Editing a nanobody against a Methanosarcinaceae acetyltransferase

The target was a ribosomal-protein-alanine acetyltransferase from Methanosarcinaceae, and the binder was a 113-residue nanobody. Each reported effect rests on a computed assessment of a predicted structure, and nothing was measured.

Target sequence: MIRKAKFSDLKEILEIERMSFPNPWPEGIFYSFTGHPGFVVYQTEKNITGYLIIFVVNSYAHLANIAVHPHHRRQGIGSVLIRWSIEYAARRGLKAIFLEVRENSTQVQEFYRRYGFSVRGRIRNYYPDDNALVMERKVNNK

Starting nanobody: DVQLQASGGGSVQAGGSLRLSCVASQNVSSFYKIGWYRQVPGSQRERVALILGEHTAYAGSVEGRFTISRDNAKNSIYLQMNNLKPEDSAVYYCRAYGYGGYWGQGTQVTVSS

Predicted complex (target, then binder):
């Protein structure tokens, strides 16, 4: 079940963030986004097992963070989250959704390609130890 | 490409203030991620301030003392640094990401005790 993130979710979200990324976002960003319509969680019966943050940049949606709890991966949660993000952009009439992904993370790149994203650019030294590929998916409003 | 020009560094005594600025070469009102980073030789680059969309956050070591901001009309990014400490001495870099991604040259900040 996908729903907006609440302040009571943040402990679990921050645990997933720390387990998922070598350079986790500052906690204050998550607090600041709480209540934003693009900050959502995937909730199983008792637990938060995934989340994303997406927001509008002019005529585009930026999928800025997405993660699935390491012990719940390969259960389709990432697929539900990415489809939700595409619907978020479509409901708002946006032209496309874009994201950054590590150049060296080929499995993550293939995941996004399965959902219609393609590489449109590259940002050198975006991560402390890697470049980013910018991937984009056009959003058809009809 | 967008070019970022950083300025405002210099020497200051502990407890003092400096304001860093970074001016983009193009009018880009759609920067979705803006950051100030610092680095001392032999250490990894540290993110000290971040704007993501309309949201801001700071490293714990600078929270309450530093303020990041932007002025989209002037294509400028600022870092106001108050109550400076010797451990804030570093080369400071701005980075901004719009549809294209760009980063600026560093500016030196030196805080004497």
């Amino acid at each position: 079940m996908i729903r907006k993130a609440k302040f009571s979710d943040l402990k679990e979200i921050l645990e997933i963030e720390r387990m998922s990324f070598p350079n986790p976002w500052p906690e204050g960003i998550f607090y600041s986004f709480t209540g934003h319509p693009g900050f959502v969680v995937y909730q199983t019966e008792k637990n938060i097992t995934g989340y994303l943050i997406i927001f509008v940049v002019n005529s585009y949606a930026h999928l800025a963070n997405i993660a699935v709890h390491p012990h719940h991966r390969r259960q389709g949660i990432g697929s539900v989250l990415i489809r939700w993000s595409i619907e978020y952009a479509a409901r708002r009439g946006l032209k496309a959704i874009f994201l950054e992904v590590r150049e060296n993370s080929t499995q993550v790149q293939e995941f996004y390609r399965r959902y219609g994203f393609s590489v449109r650019g590259r940002i050198r030294n975006y991560y402390p130890d890697d470049n980013a590929l910018v991937m984009e998916r056009k959003v058809n409003n009809k | 490409d967008v070019q970022l020009q950083a300025s405002g560094g210099g020497s200051v005594q502990a407890g003092g203030s400096l304001r860093l600025s970074c001016v983009a070469s193009q009018n880009v009102s759609s920067f979705y991620k803006i950051g100030w980073y610092r680095q001392v030789p032999g250490s990894q680059r540290e993110r000290v301030a971040l704007i993501l969309g309309e949201h801001t956050a700071y490293a714990g070591s600078v929270e309450g003392r530093f303020t990041i901001s932007r002025d989209n009309a002037k294509n400028s990014i600022y870092l106001q640094m108050n109550n400076l400490k010797p451990e804030d001495s570093a080369v400071y870099y701005c980075r901004a990401y719009g549809y294209g991604g760009y980063w600026g040259q560093g500016t030196q900040v030196t805080v004497s005790s």

Numbering is sequential along each chain, not by an antibody scheme, and residues are the binder's unless labeled as the target's. In the starting design, CDR2 lay against a target helix, with L50 on target I29, A57 on target G28 and I29, and H55 on target S32 and F33. L52 sat among target W25, I29, F33 and F55. In CDR1, Y32 rested on the target's strands and K33 hydrogen-bonded to target Y126. In CDR3, R95 and Y97 met the target stretch from I123 to Y126, while Y99 reached target R120 and E136.

The first candidate modeled was L52P+Y99R, and it appeared to impair binding severely. No reliable pose emerged, so there were no new contacts to compare. Proline may have distorted CDR2 while removing leucine's hydrophobic packing, and arginine may have been repelled by target R120, but the two effects could not be separated.

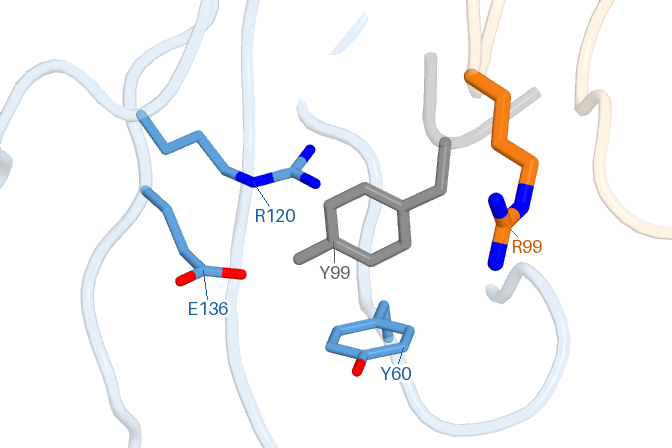
Y99R laid onto the earlier pose, with the old side chain in gray, the new one in orange, and target Y60, R120 and E136 in blue. The close-ups each come from a single predicted structure, whose polar contacts are dashed; the text counts only contacts that most of the models share.

The binder with T56D was expected to bind about as avidly as the running best, still the starting design. Threonine and aspartate both only grazed target G28, I29 and S32, so the new charge in CDR2 probably had little to act on.

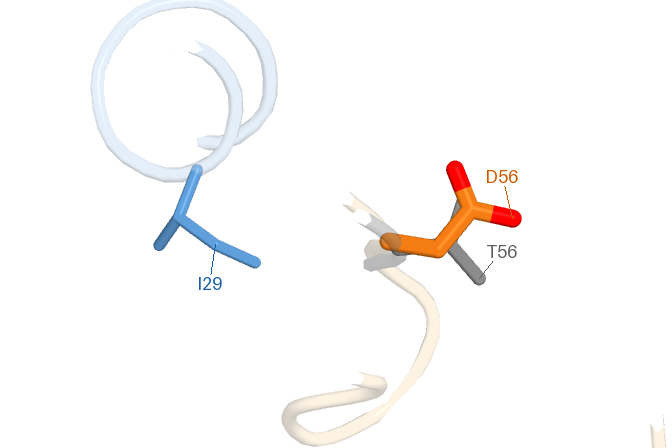
T56D beside target I29.

With T56S+G101A, predicted engagement with the target remained steady. Serine stayed at the margin near target I29, while alanine in CDR3 turned a faint contact with target I123 into packing. Y32 gained a hydrogen bond to target Y126 and A57 lost its packing on target G28, with no evident net benefit.

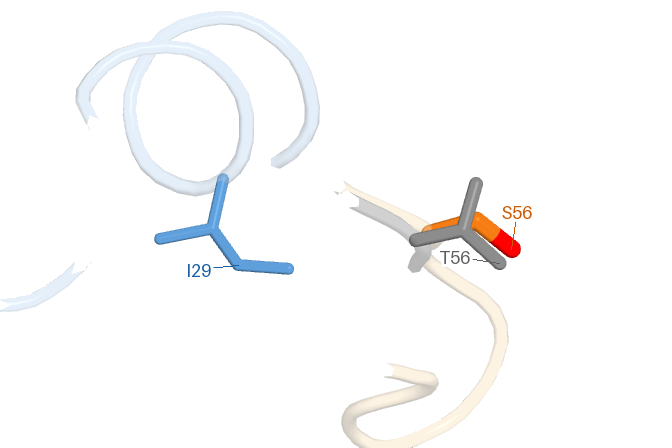
T56S beside target I29.

Y32V probably left the binder holding the target less tightly in the model. Valine kept this CDR1 position against target F55, V57, H62 and F98, but lost tyrosine's packing and hydrogen bond with target E100. R95 also lost its bond to the backbone of target N125. A small branched side chain may have covered these strands less well than a ring.

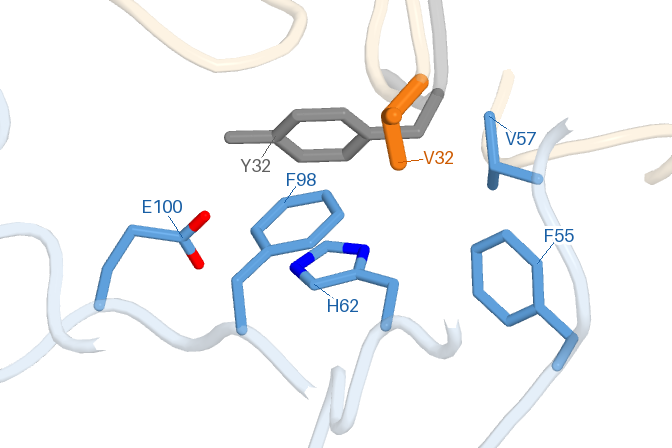
Y32V with target F55, V57, H62, F98 and E100.

For S30T, the computed verdict was neutral for binding. Serine in CDR1 had only brushed target V57 and N58, and threonine made no lasting contact, so there seemed to be little to lose.

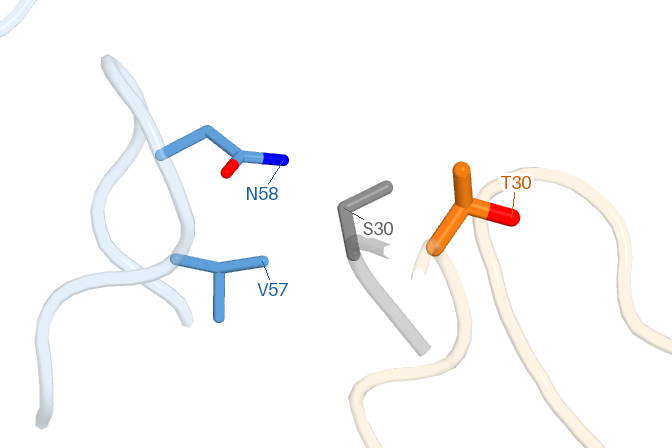
S30T near target V57 and N58.

Modeled next was Y99R+G101P, which appeared to impair binding. Tyrosine had packed against target R120 and hydrogen-bonded to target E136. Arginine lay on target Y60 and formed a salt bridge with target E136, but brought its positive charge close to target R120. Proline lost glycine's light touch on target I123. Repulsion, a stiffer CDR3 or both could have outweighed the salt bridge.

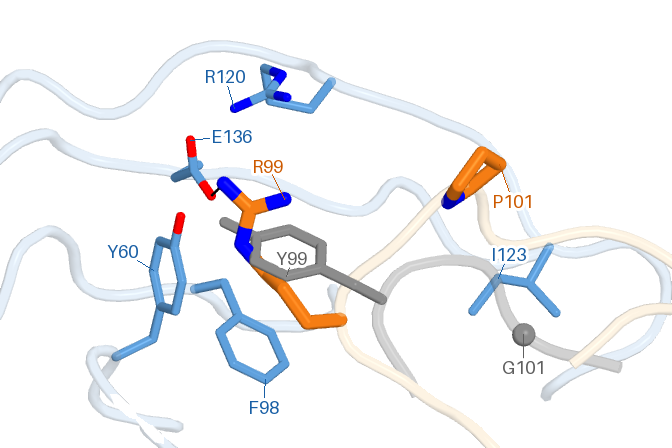
Y99R+G101P with target Y60, F98, R120, I123 and E136.

The S30N candidate was predicted to bind about as avidly as the running best. Asparagine replaced serine's glancing contacts with a hydrogen bond to target N58. Bonds at the rim of an interface compete with water, which may explain why this one added little.

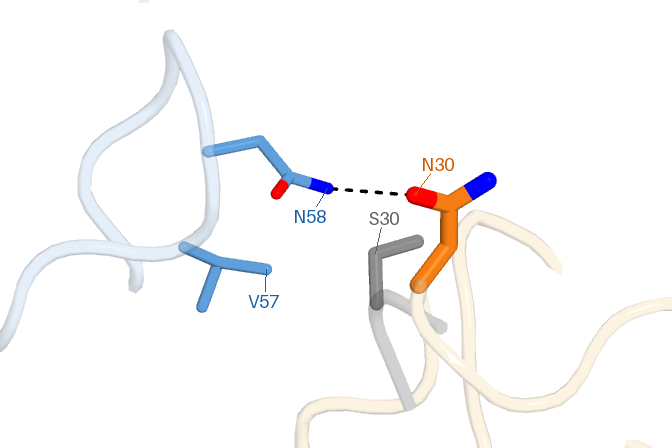
S30N near target V57 and N58.

For L52R+G100S, modeled engagement stayed about level, although the pose changed. Residue 52 left the hydrophobic patch around target W25 and lay against target Y126 and Y127. In CDR3, residue 100 exchanged a faint contact with target I123 for a hydrogen bond to the backbone of target V56. Because the binder had moved, this did not show that arginine suited the original patch.

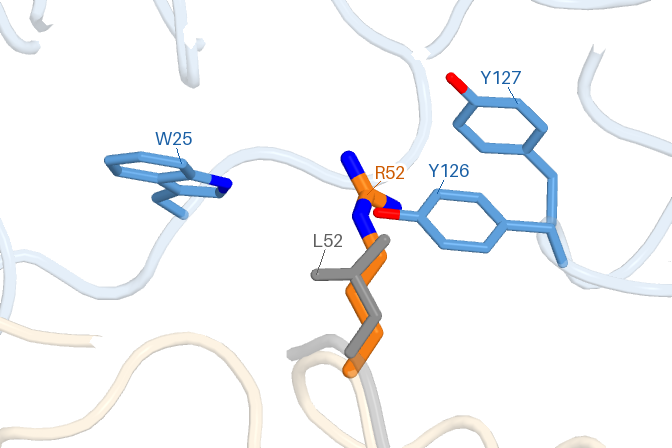
L52R with target W25, Y126 and Y127, the old binder laid onto the new pose.

Y58H+R95F was predicted to leave the binder gripping the target more tightly, and it became the running best. Residue 95 traded its hydrogen bond to the backbone of target N125 for packing on target Y126, a natural partner for an aromatic ring. In CDR2, H58 just reached target P26, where tyrosine had made no stable contact. K33 gained a salt bridge with target E100, and the framework joined in, with Q44 on target P128 and R45 bonded to the backbone of target N125. Meanwhile Y32 lost target E100 and Y97 lost target Y126. The contacts pointed toward F95, but neither edit was tried alone.

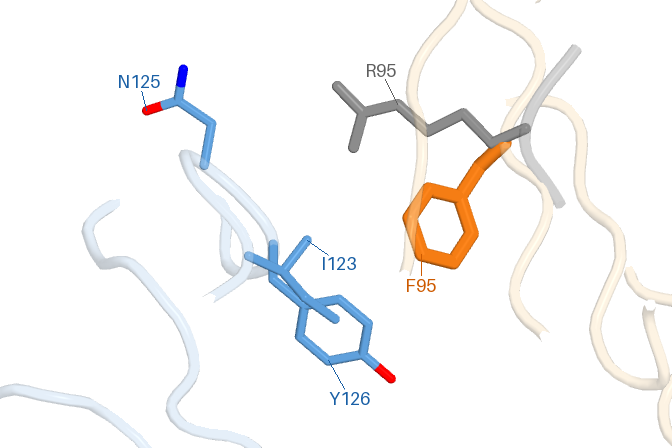
R95F with target I123, N125 and Y126.

On that new background, the computed verdict on H58F was destabilizing for binding. Both rings only skimmed target P26, so local contacts did not explain the result. The cost may have arisen in the framework, where R45 lost hydrogen bonds to the backbone of target N125 and Y127, and R47 lost one to that of target P24.

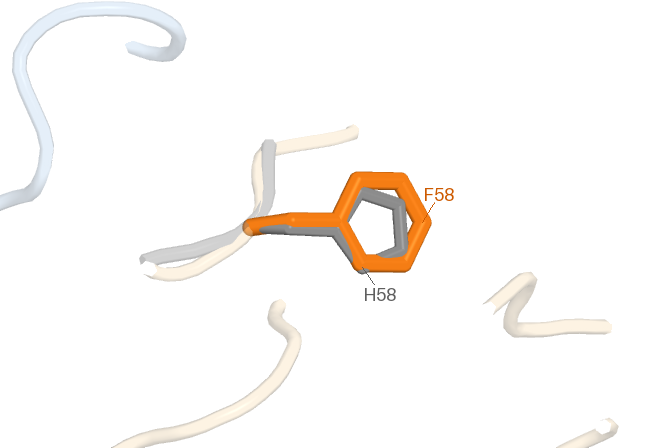
H58F, with no target residue near enough to be drawn.

When F95I was modeled, it appeared to weaken binding. Isoleucine lost the packing on target Y126 and found no steady partner. Y97 took up contact with that ring and Y32 replaced Y97 in bonding to target E100, but Q44 lost target P128 and R45 lost its bond to target Y127. This single edit suggested that position 95 needed phenylalanine's reach or flat face, beyond simple hydrophobicity.

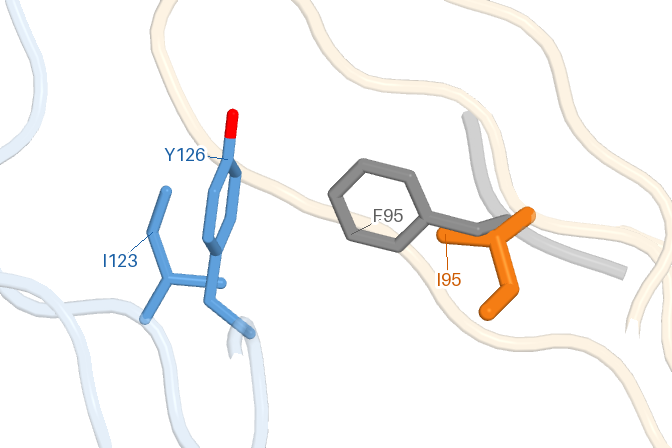
F95I with target I123 and Y126.

The binder with L52Y was expected to bind far less avidly than the running best. Leucine had packed against target W25, F33 and F55, whereas tyrosine met target W25 and A64. The K33 salt bridge and two R45 bonds to the target backbone disappeared. A longer side chain with a polar tip probably fitted this hydrophobic patch poorly and shifted the binder.

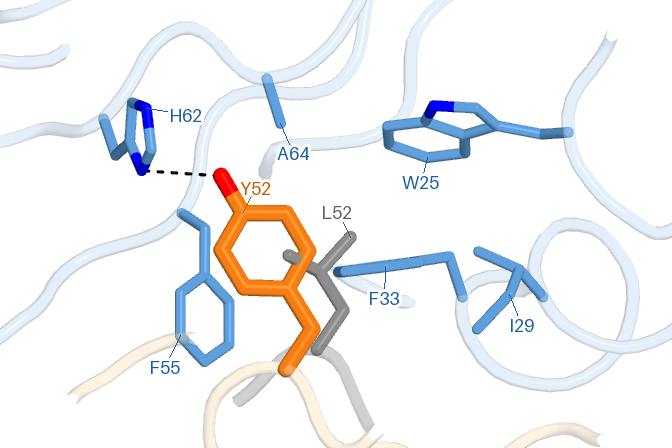
L52Y among target W25, I29, F33, F55, H62 and A64.

With L52F+A57G, predicted engagement faded. Phenylalanine kept leucine's partners and added target I29, but glycine gave up alanine's packing on target P26, G28 and I29. R45 again lost its bonds to target N125 and Y127. Either the bulkier ring or the missing methyl group could have been responsible.

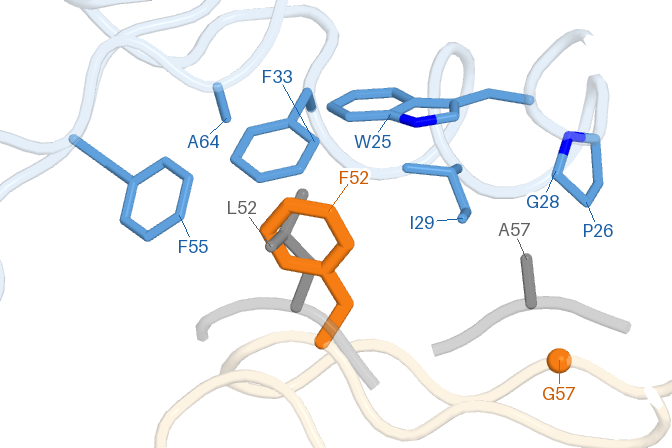
L52F+A57G with target W25, P26, G28, I29, F33, F55 and A64.

A57I probably left the modeled binder attached much less tightly. Isoleucine still touched target P26 and I29 but lost target G28. Y99 gained target Y60, while R45 and R47 lost hydrogen bonds to the target backbone. Alanine likely allowed a close approach to the target helix that a larger, branched side chain prevented.

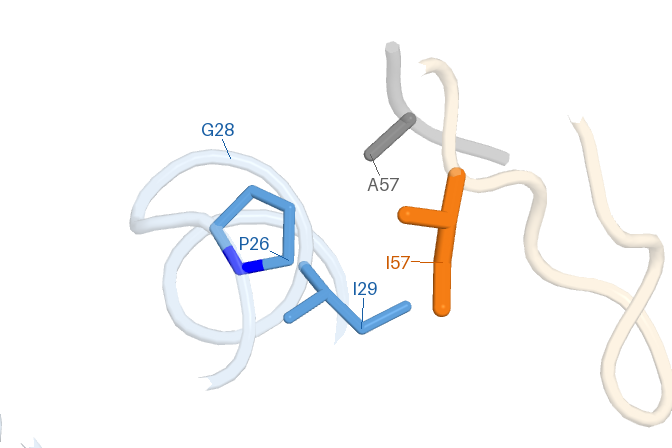
A57I against target P26, G28 and I29.

The computed verdict on G53R+G98N was stabilizing for binding, and both edits joined the running best. In CDR2, glycine had hardly reached target F55, whereas arginine packed against it and hydrogen-bonded to the backbone of target V56, as its long stem and polar tip allow. In CDR3, residue 98 went from no steady contact to grazing target V57. The gain came despite Y32 leaving target F98 and K33 losing its salt bridge. R53 made the more substantial contacts, but its contribution was not isolated.

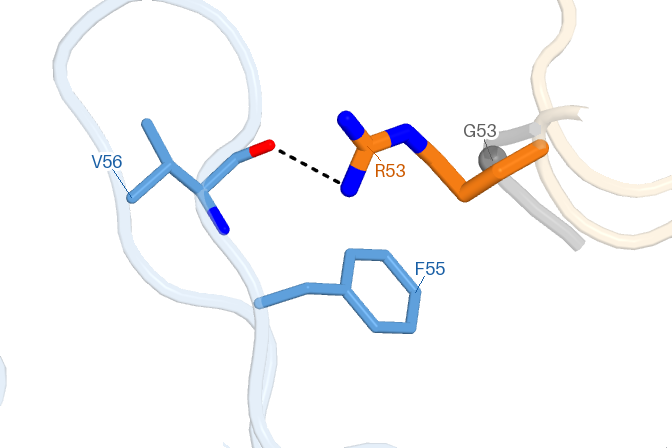
G53R with target F55 and V56.

Modeling L50Q+T56S indicated severely impaired binding. In CDR2, residue 50 still packed against target I29 and residue 56 still brushed it. F95 gained target I123, but R45 lost its bonds to target N125 and Y127, and the R47 backbone lost its bond to target N23. Since T56S had been tolerated in an earlier pair, polar glutamine on a hydrophobic partner was the likelier cause, though it was never tested alone.

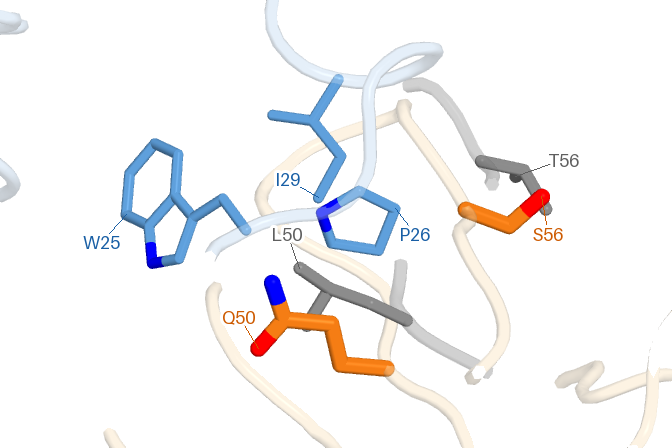
L50Q+T56S with target W25, P26 and I29.

The Y32F candidate was expected to bind more avidly than the running best, and the edit was kept. Removing the hydroxyl cost a hydrogen bond to target H62 but preserved ring packing on target F55, V57 and H62. K33 regained its salt bridge with target E100 and framework W103 settled against target N125, while L52 lost target I29 and Y97 lost target F98. Taken with the earlier valine result, this suggested that the ring mattered and the hydroxyl was dispensable in this background.

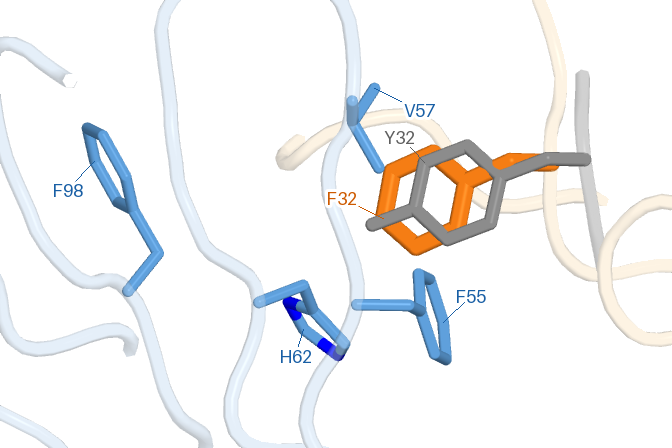
Y32F with target F55, V57, H62 and F98.

The overall best design carried Y32F+G53R+Y58H+R95F+G98N. It was predicted to bind far better than the starting design, with a confidently modeled interface.

Final nanobody: DVQLQASGGGSVQAGGSLRLSCVASQNVSSFFKIGWYRQVPGSQRERVALILREHTAHAGSVEGRFTISRDNAKNSIYLQMNNLKPEDSAVYYCFAYNYGGYWGQGTQVTVSS

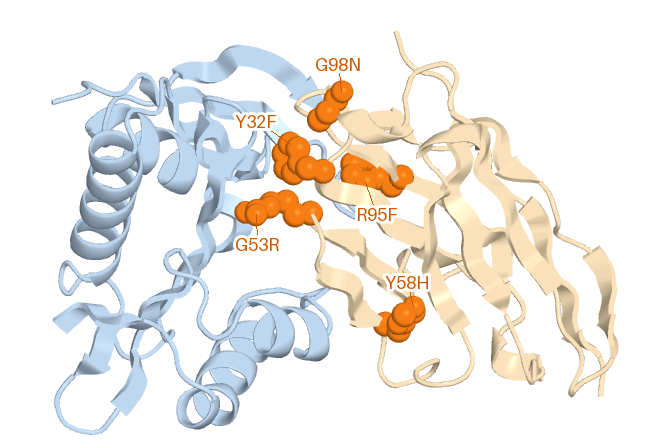
The final complex, with the target in pale blue, the binder in pale orange and the side chains that differ from the start as orange spheres.

Against this target, the predictions favored phenylalanine at binder position 32, on target F55, V57 and H62, and at position 95, on target Y126. Along the target helix they favored closely fitted nonpolar side chains, with leucine at 50 and 52 and alanine at 57. H58 was preferred to phenylalanine, and R53, lying on target F55, was favored together with N98. Polar contacts completed the interface, with K33 and Y97 meeting target E100, H55 meeting target S32, and framework R45, R47 and W103 bonding to the backbone of the target's loops. Loss of R45 bonds repeatedly accompanied weaker predicted binding, while edits at 30 and 56 offered no gain.

The predictions argued against replacing the rings at 32 and 95 with smaller branched side chains, and strongly against tyrosine at 52 or isoleucine at 57. Glutamine at 50, proline at 52 or 101, phenylalanine at 52, glycine at 57 and arginine at 99 also looked best avoided, though each was seen only as part of a pair.